# Minibinder variants against the BACH1 BTB domain

The target is the BTB domain of human transcription regulator protein BACH1.

Target sequence: CDVTIFVEGQRFRAHRSVLAACSSYFHSRIVGQADGELNITLPEEVTVKGFEPLIQFAYTAKLILSK

Starting binder sequence: SRIARIIAILAEGNVTPREFVNYVGEIAELLREQLDEGDHDALRVGYRIFEKIMNYAGVVGAGDDPEKARRLYSEIVSLLRELLAKLEAKAASN

The predicted pose of the binder on its target:
Amino acid sequence: CDVTIFVEGQRFRAHRSVLAACSSYFHSRIVGQADGELNITLPEEVTVKGFEPLIQFAYTAKLILSK
Amino acid sequence: SRIARIIAILAEGNVTPREFVNYVGEIAELLREQLDEGDHDALRVGYRIFEKIMNYAGVVGAGDDPEKARRLYSEIVSLLRELLAKLEAKAASN
């Protein structure tokens, strides 16, 4: 994991390649970052309850589609 | 189906942004239970929904473009309908 996402103060560890591949929101925040650690705080409208299954879906879909 | 019921609720438009994110997350969970290696089209629609819900949250959080927020909301609901149609077609093609 090379990025930390904060949702309602909770930390989610993720990979830039997964996020950038499935979201221009994350792509625009990732492009041009030189360091290995990146922290992104999502807007308050994003809940843990909503985000957790969304990020899990992104990982599952990327695995399936990359085959 | 639960997904059809959620889409109906969202189409009425009487949800807060946080509730909207919660409902789309619930649909994402249901999709993970239903989709597999053969469902590339549905998975791609799911990716587009994920992109748009993150963009929606960013626009709402900035608070300076309510028309774009409304447009993104409507686009996401349309994609959810497209996704439901693909799931129903999969179920029908035993």

All structures and binding effects described here are computed, and none has been measured.

## 1. E51D/G61A

With E51D/G61A, predicted binding is stronger than for the starting binder. Both mutations lie in helix 3. Binder E51 only grazes target C22 and S23, whereas the shorter D51 rests against S23 and S24 and hydrogen-bonds to the side chain and backbone of S24. Binder A61 adds a methyl group against target P43. Either change could explain the gain, and the double mutant becomes the working design.

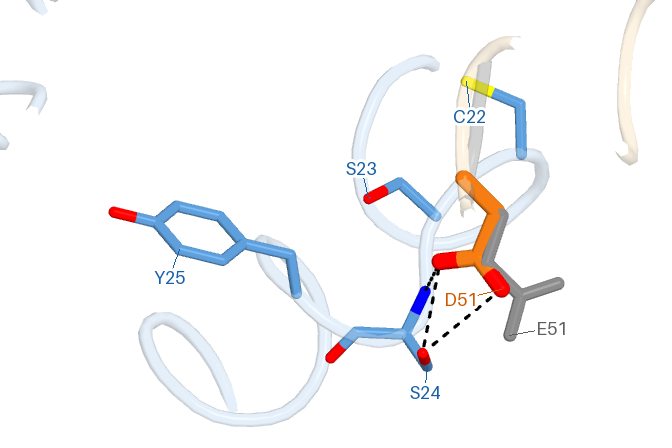
Binder E51D, with the old side chain in gray, the new one in orange and target C22, S23, S24 and Y25 in blue. Only one of the repeated predictions is pictured each time, with dashes for its possible hydrogen bonds; the text goes by what most predictions agree on, which may be fewer bonds.

## 2. G25F/E29F/L43M/Y47L

Computed binding goes down sharply with G25F/E29F/L43M/Y47L. In helix 2, two marginal positions acquire large rings: binder F25 meets target V46, G50 and L54, and binder F29 meets target P53. In helix 3, M43 loses the leucine's contacts with target F57 and A61, while binder L47 gives up the tyrosine's hydrogen bonds to the target backbone. The rings may crowd the interface, but this design cannot single out a cause. The working design stays.

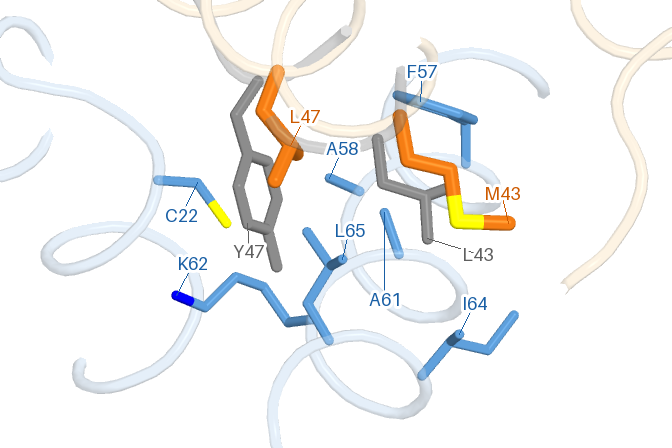
Binder Y47L and L43M beside target C22, F57, A58, A61, K62, I64 and L65.

## 3. N22D/E29G/Y73V/V77I

N22D/E29G/Y73V/V77I leaves predicted affinity about the same. In helix 2, D22 resembles asparagine in shape and keeps its hydrogen bond to target T47 and its contact with K49. Binder position 29 remains peripheral, and positions 73 and 77 in helix 4 make no lasting target contact before or after. These mutations are not kept.

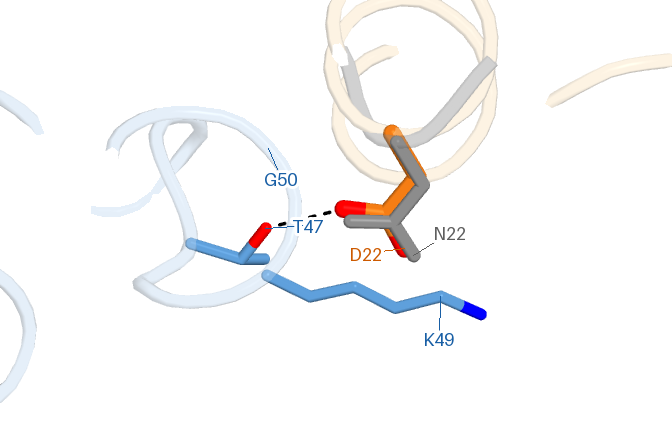
Binder N22D near target T47, K49 and G50.

## 4. Y47L

Y47L alone gives higher predicted affinity. The helix 3 tyrosine touches target C22, A58, A61, K62 and L65 and hydrogen-bonds to the backbone of A58 and K62. Leucine retains only the contacts with the two alanines, while nearby binder D51 gains a hydrogen bond to target S23.

A compact aliphatic side chain may suit this alanine patch better than a long ring whose hydroxyl must shed water to bind. The result also suggests that the loss in design 2 comes from its other mutations or from their combination. Y47L joins the working design.

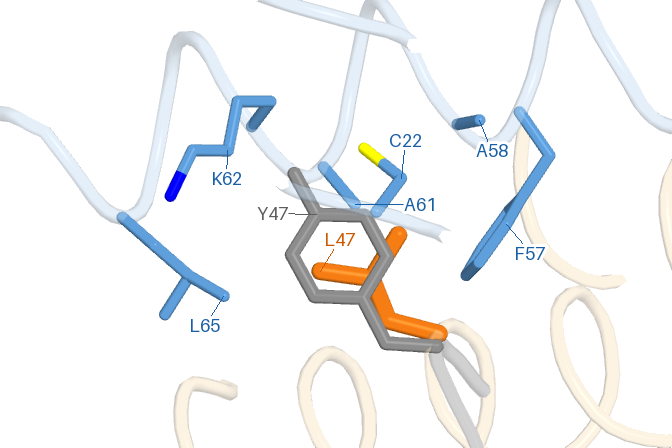
Binder Y47L among target C22, F57, A58, A61, K62 and L65.

## 5. E37P/L43A

Predicted binding is essentially unchanged by E37P/L43A. Proline in the binder loop removes the salt bridge from E37 to target K67. In helix 3, A43 still touches target A61, I64 and L65 but no longer reaches F57. Binder L35 now meets target F57 and I64, which may compensate. Neither mutation is carried forward.

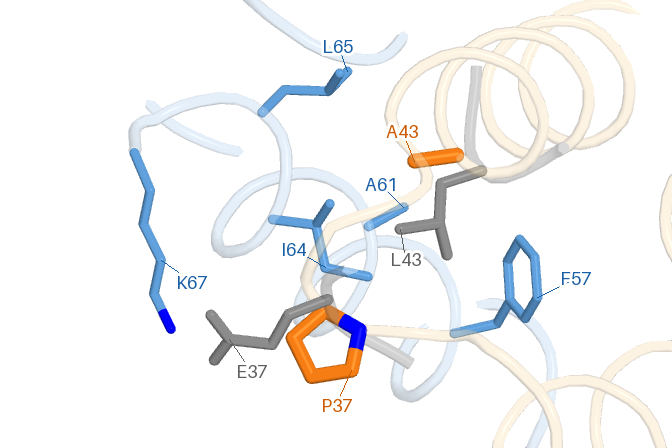
Binder L43A and E37P with target F57, A61, I64, L65 and K67.

## 6. N22E/A28L/E29K/D51S

Computed binding holds level with N22E/A28L/E29K/D51S. In helix 2, E22 keeps the hydrogen bond to target T47 and extends to G50. Binder L28 lies against target L54 and F57, as alanine does, and binder K29 stays peripheral. Binder S51 loses the aspartate's hydrogen bonds to target S23 and S24, while binder N55 gains one to the backbone of target Y25. Gains and losses may cancel, and the working design stands.

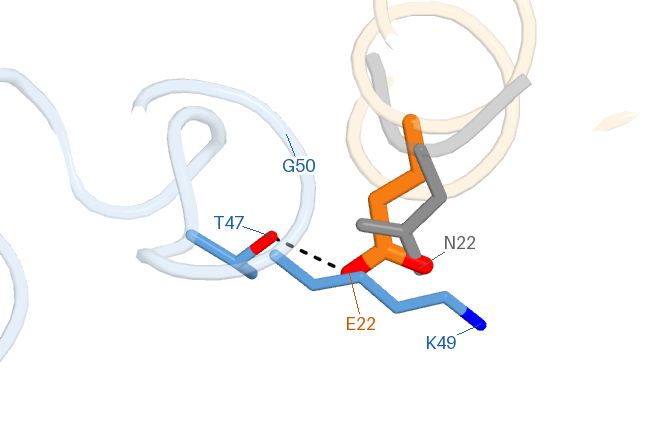
Binder N22E beside target T47, K49 and G50.

## 7. H40E/M54F

H40E/M54F makes little difference to predicted affinity. In helix 3, E40 touches target L65 just as histidine does. Binder M54 sits in a hydrophobic cluster of target Y25, F26, L42 and F51, and phenylalanine keeps these partners and adds V46. Binder F50 loses target F26, however, so the ring may simply redistribute the packing. The pair is not retained.

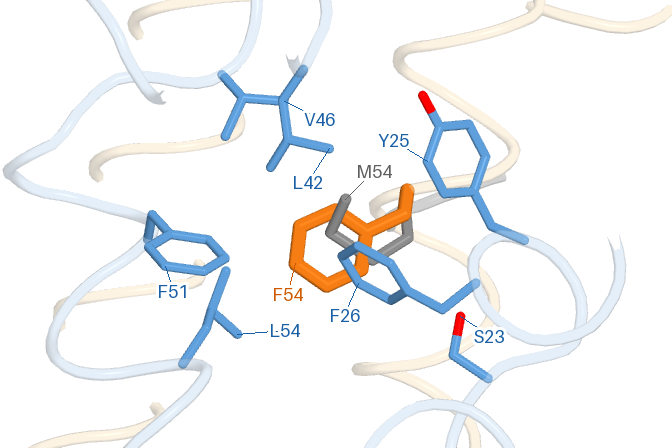
Binder M54F among target residues including Y25, F26, L42, V46 and F51.

## 8. L31V/M54F

With L31V/M54F, predicted binding is about the same as for the working design. The smaller V31 in helix 2 still reaches target F57. Binder F54 again adds target V46 while binder F50 loses target F26, which suggests that the cluster accepts either large hydrophobic residue. The working design remains as it is.

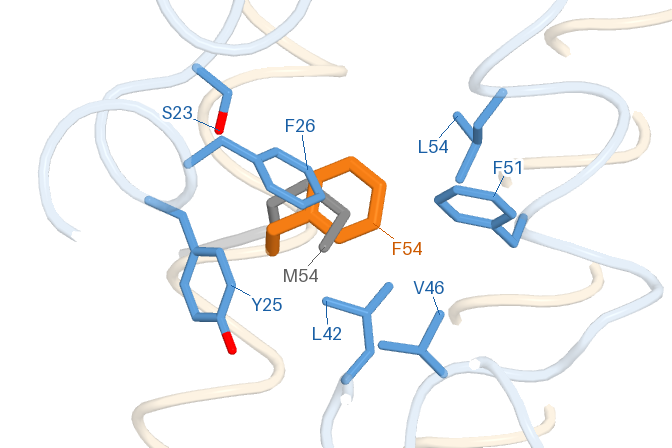
Binder M54F with target S23, Y25, F26, L42, V46, F51 and L54.

## 9. H40E

H40E by itself leaves predicted binding unchanged. Both side chains lie against target L65, and the added negative charge finds no salt-bridge partner. The contact appears undemanding about side-chain chemistry. H40 stays.

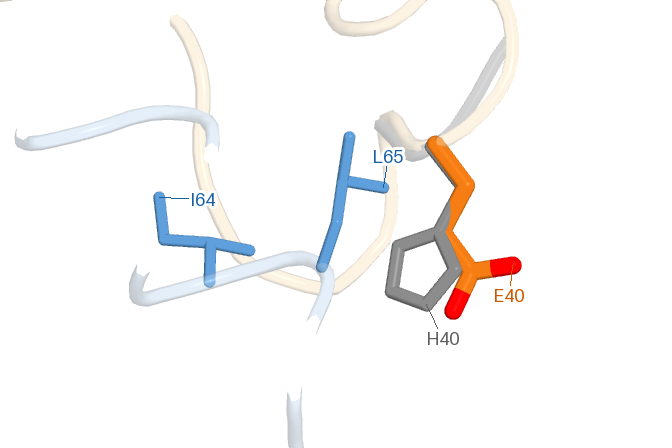
Binder H40E next to target I64 and L65.

## 10. A28S/A57F

Predicted affinity is similar after A28S/A57F. Binder S28 preserves the alanine's contacts with target L54 and F57. At binder position 57 in helix 3, phenylalanine lies against target E45 and V46, which alanine only brushes. Binder N22 packs less against target T47 and binder I53 loses target L54, possibly offsetting the added surface. Neither mutation is kept.

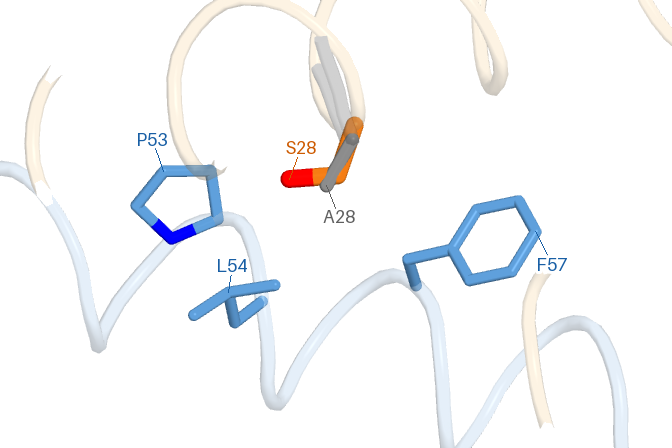
Binder A28S near target P53, L54 and F57.

## 11. N22E

On its own, N22E has no clear effect on computed binding. Like asparagine, glutamate hydrogen-bonds to target T47 and touches K49. No salt bridge to that lysine appears, which may be why the charge brings no benefit. The working design keeps N22.

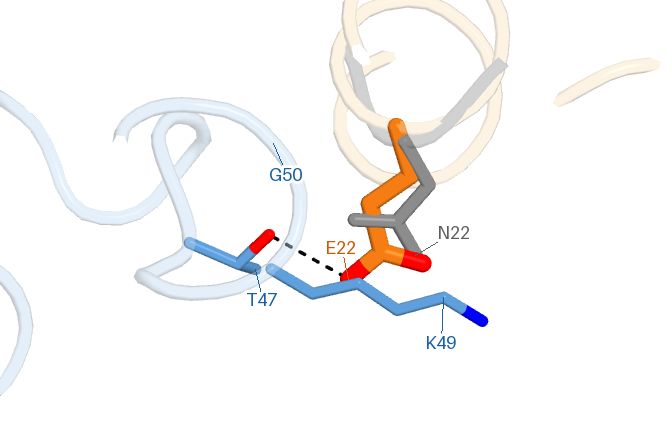
Binder N22E with target T47, K49 and G50.

## 12. A57Y

A57Y yields about the same predicted affinity. The tyrosine reaches target E45 and V46, as phenylalanine does in design 10. Elsewhere, binder A28 loses target F57 and binder R32 loses its hydrogen bond to target Q56. An aromatic ring here seems to trade one set of contacts for another, and it is not carried forward.

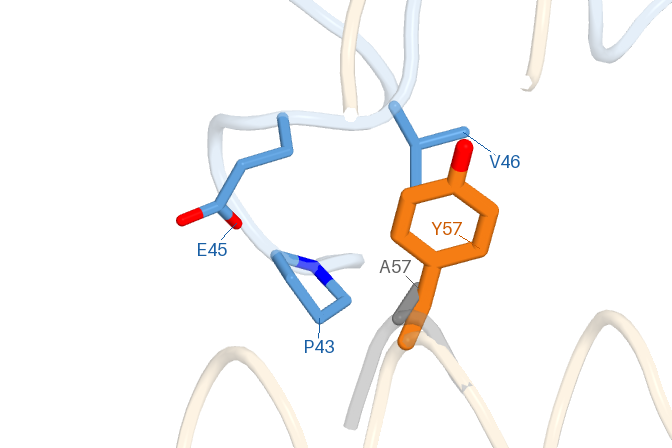
Binder A57Y beside target P43, E45 and V46.

## 13. H40I/N55G

Computed binding stays roughly level with H40I/N55G. Binder I40 keeps the contact with target L65. Glycine at binder position 55, in helix 3, removes a hydrogen bond to target S24 and most contact with Y25. Binder D51 also loses its bonds to the side chains of target S23 and S24. The contacts do not explain why these losses cost so little. The working design is unaltered.

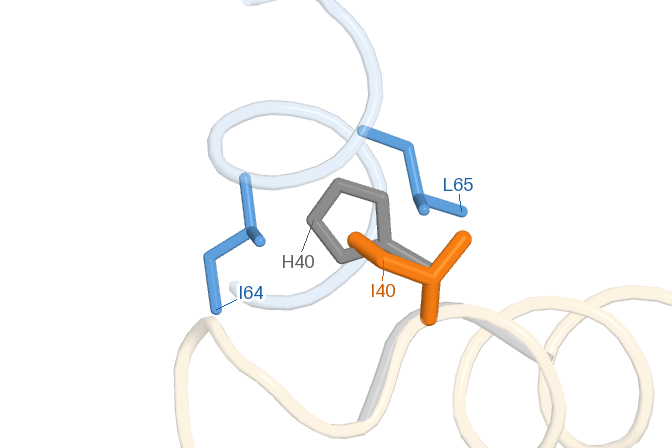
Binder H40I near target I64 and L65.

## 14. A28I/V60R

A28I/V60R leaves predicted binding much as it is. Binder I28 meets the same target residues as alanine, L54 and F57, while binder R32 loses its hold on target Q56 and F57. In helix 3, R60 touches target E45 as valine does, without forming a salt bridge. Neither mutation is retained.

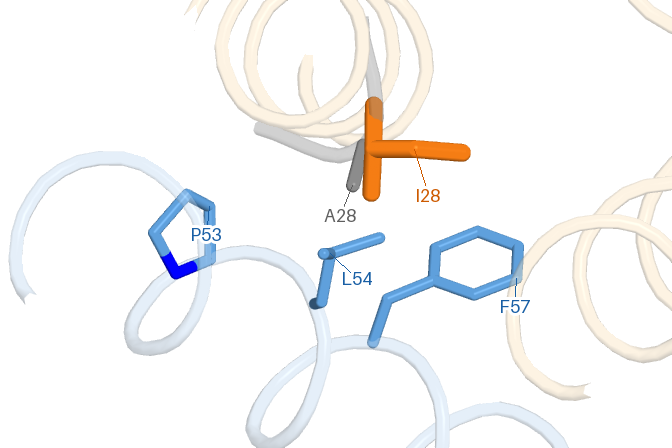
Binder A28I with target P53, L54 and F57.

## 15. N22E/A28L/L43A/D51N

Predicted binding is slightly improved by N22E/A28L/L43A/D51N. Binder E22 keeps the hydrogen bond to target T47 and adds contact with G50. Binder N51 preserves the aspartate's bonds to target S24, though not the one to S23.

Around target F57, binder position 28 grows, position 43 withdraws and L35 makes contact. This repacking may help, but N22E, A28L and L43A each appear in earlier neutral designs and D51N is never tested alone, so no single mutation earns the credit. All four enter the working design.

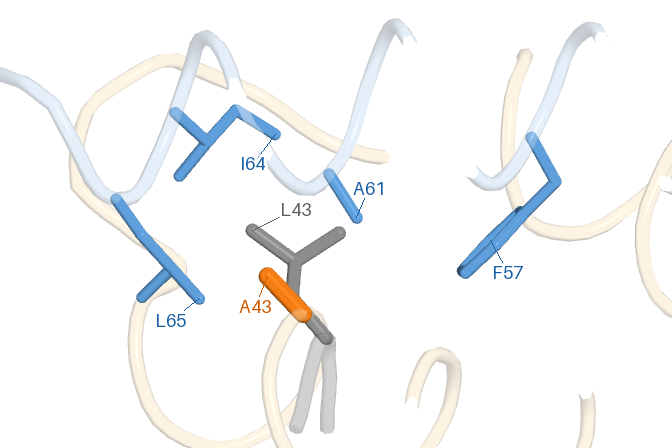
Binder L43A beside target F57, A61, I64 and L65.

## The resulting design

Design 15 is the best of the series. It carries N22E/A28L/L43A/Y47L/E51N/G61A relative to the start, its predicted binding is far stronger than the starting binder's, and its interface is modelled with confidence.

Final binder sequence: SRIARIIAILAEGNVTPREFVEYVGEILELLREQLDEGDHDAARVGLRIFNKIMNYAGVVAAGDDPEKARRLYSEIVSLLRELLAKLEAKAASN

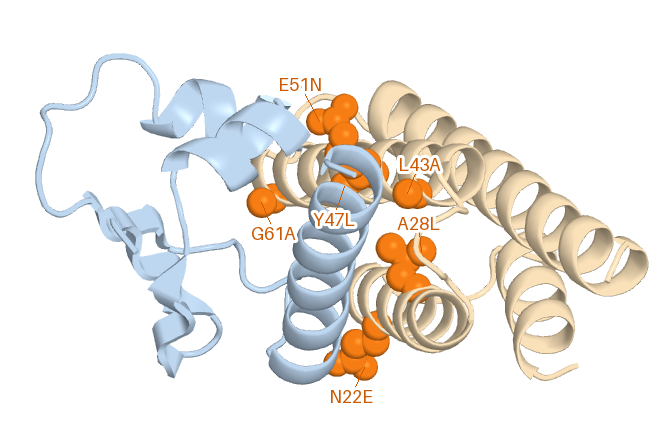
The final complex, with the target in pale blue, the binder in pale orange and side chains that differ from the start as orange spheres.

## What the target wants from a binder

The predictions favor a hydrophobic face built from binder helices 2 and 3. The clearest preference is leucine over tyrosine at binder position 47, against target A58 and A61. Binder L28, L35, F50 and I53 cover the surface around target L54 and F57, although position 28 accepts several sizes. Methionine or phenylalanine at binder position 54 suits the cluster of target Y25, F26, L42 and F51. Alanine is enough at binder position 43, and binder A61 supplies a small contact with target P43.

Around this face, the favored designs place a short polar residue, aspartate or asparagine, at binder position 51 to hydrogen-bond with target S24, though serine is tolerated in one combination. Asparagine, aspartate and glutamate at binder position 22 all bond to target T47. Binder R18 pairs with target E8 and binder R32 with target Q56, but neither arginine is varied.

Aromatic rings at binder position 57 and added charge at 40 or 60 bring no predicted gain. The combination to avoid is phenylalanine at binder positions 25 and 29 together with M43, which accompanies the only large fall in computed binding.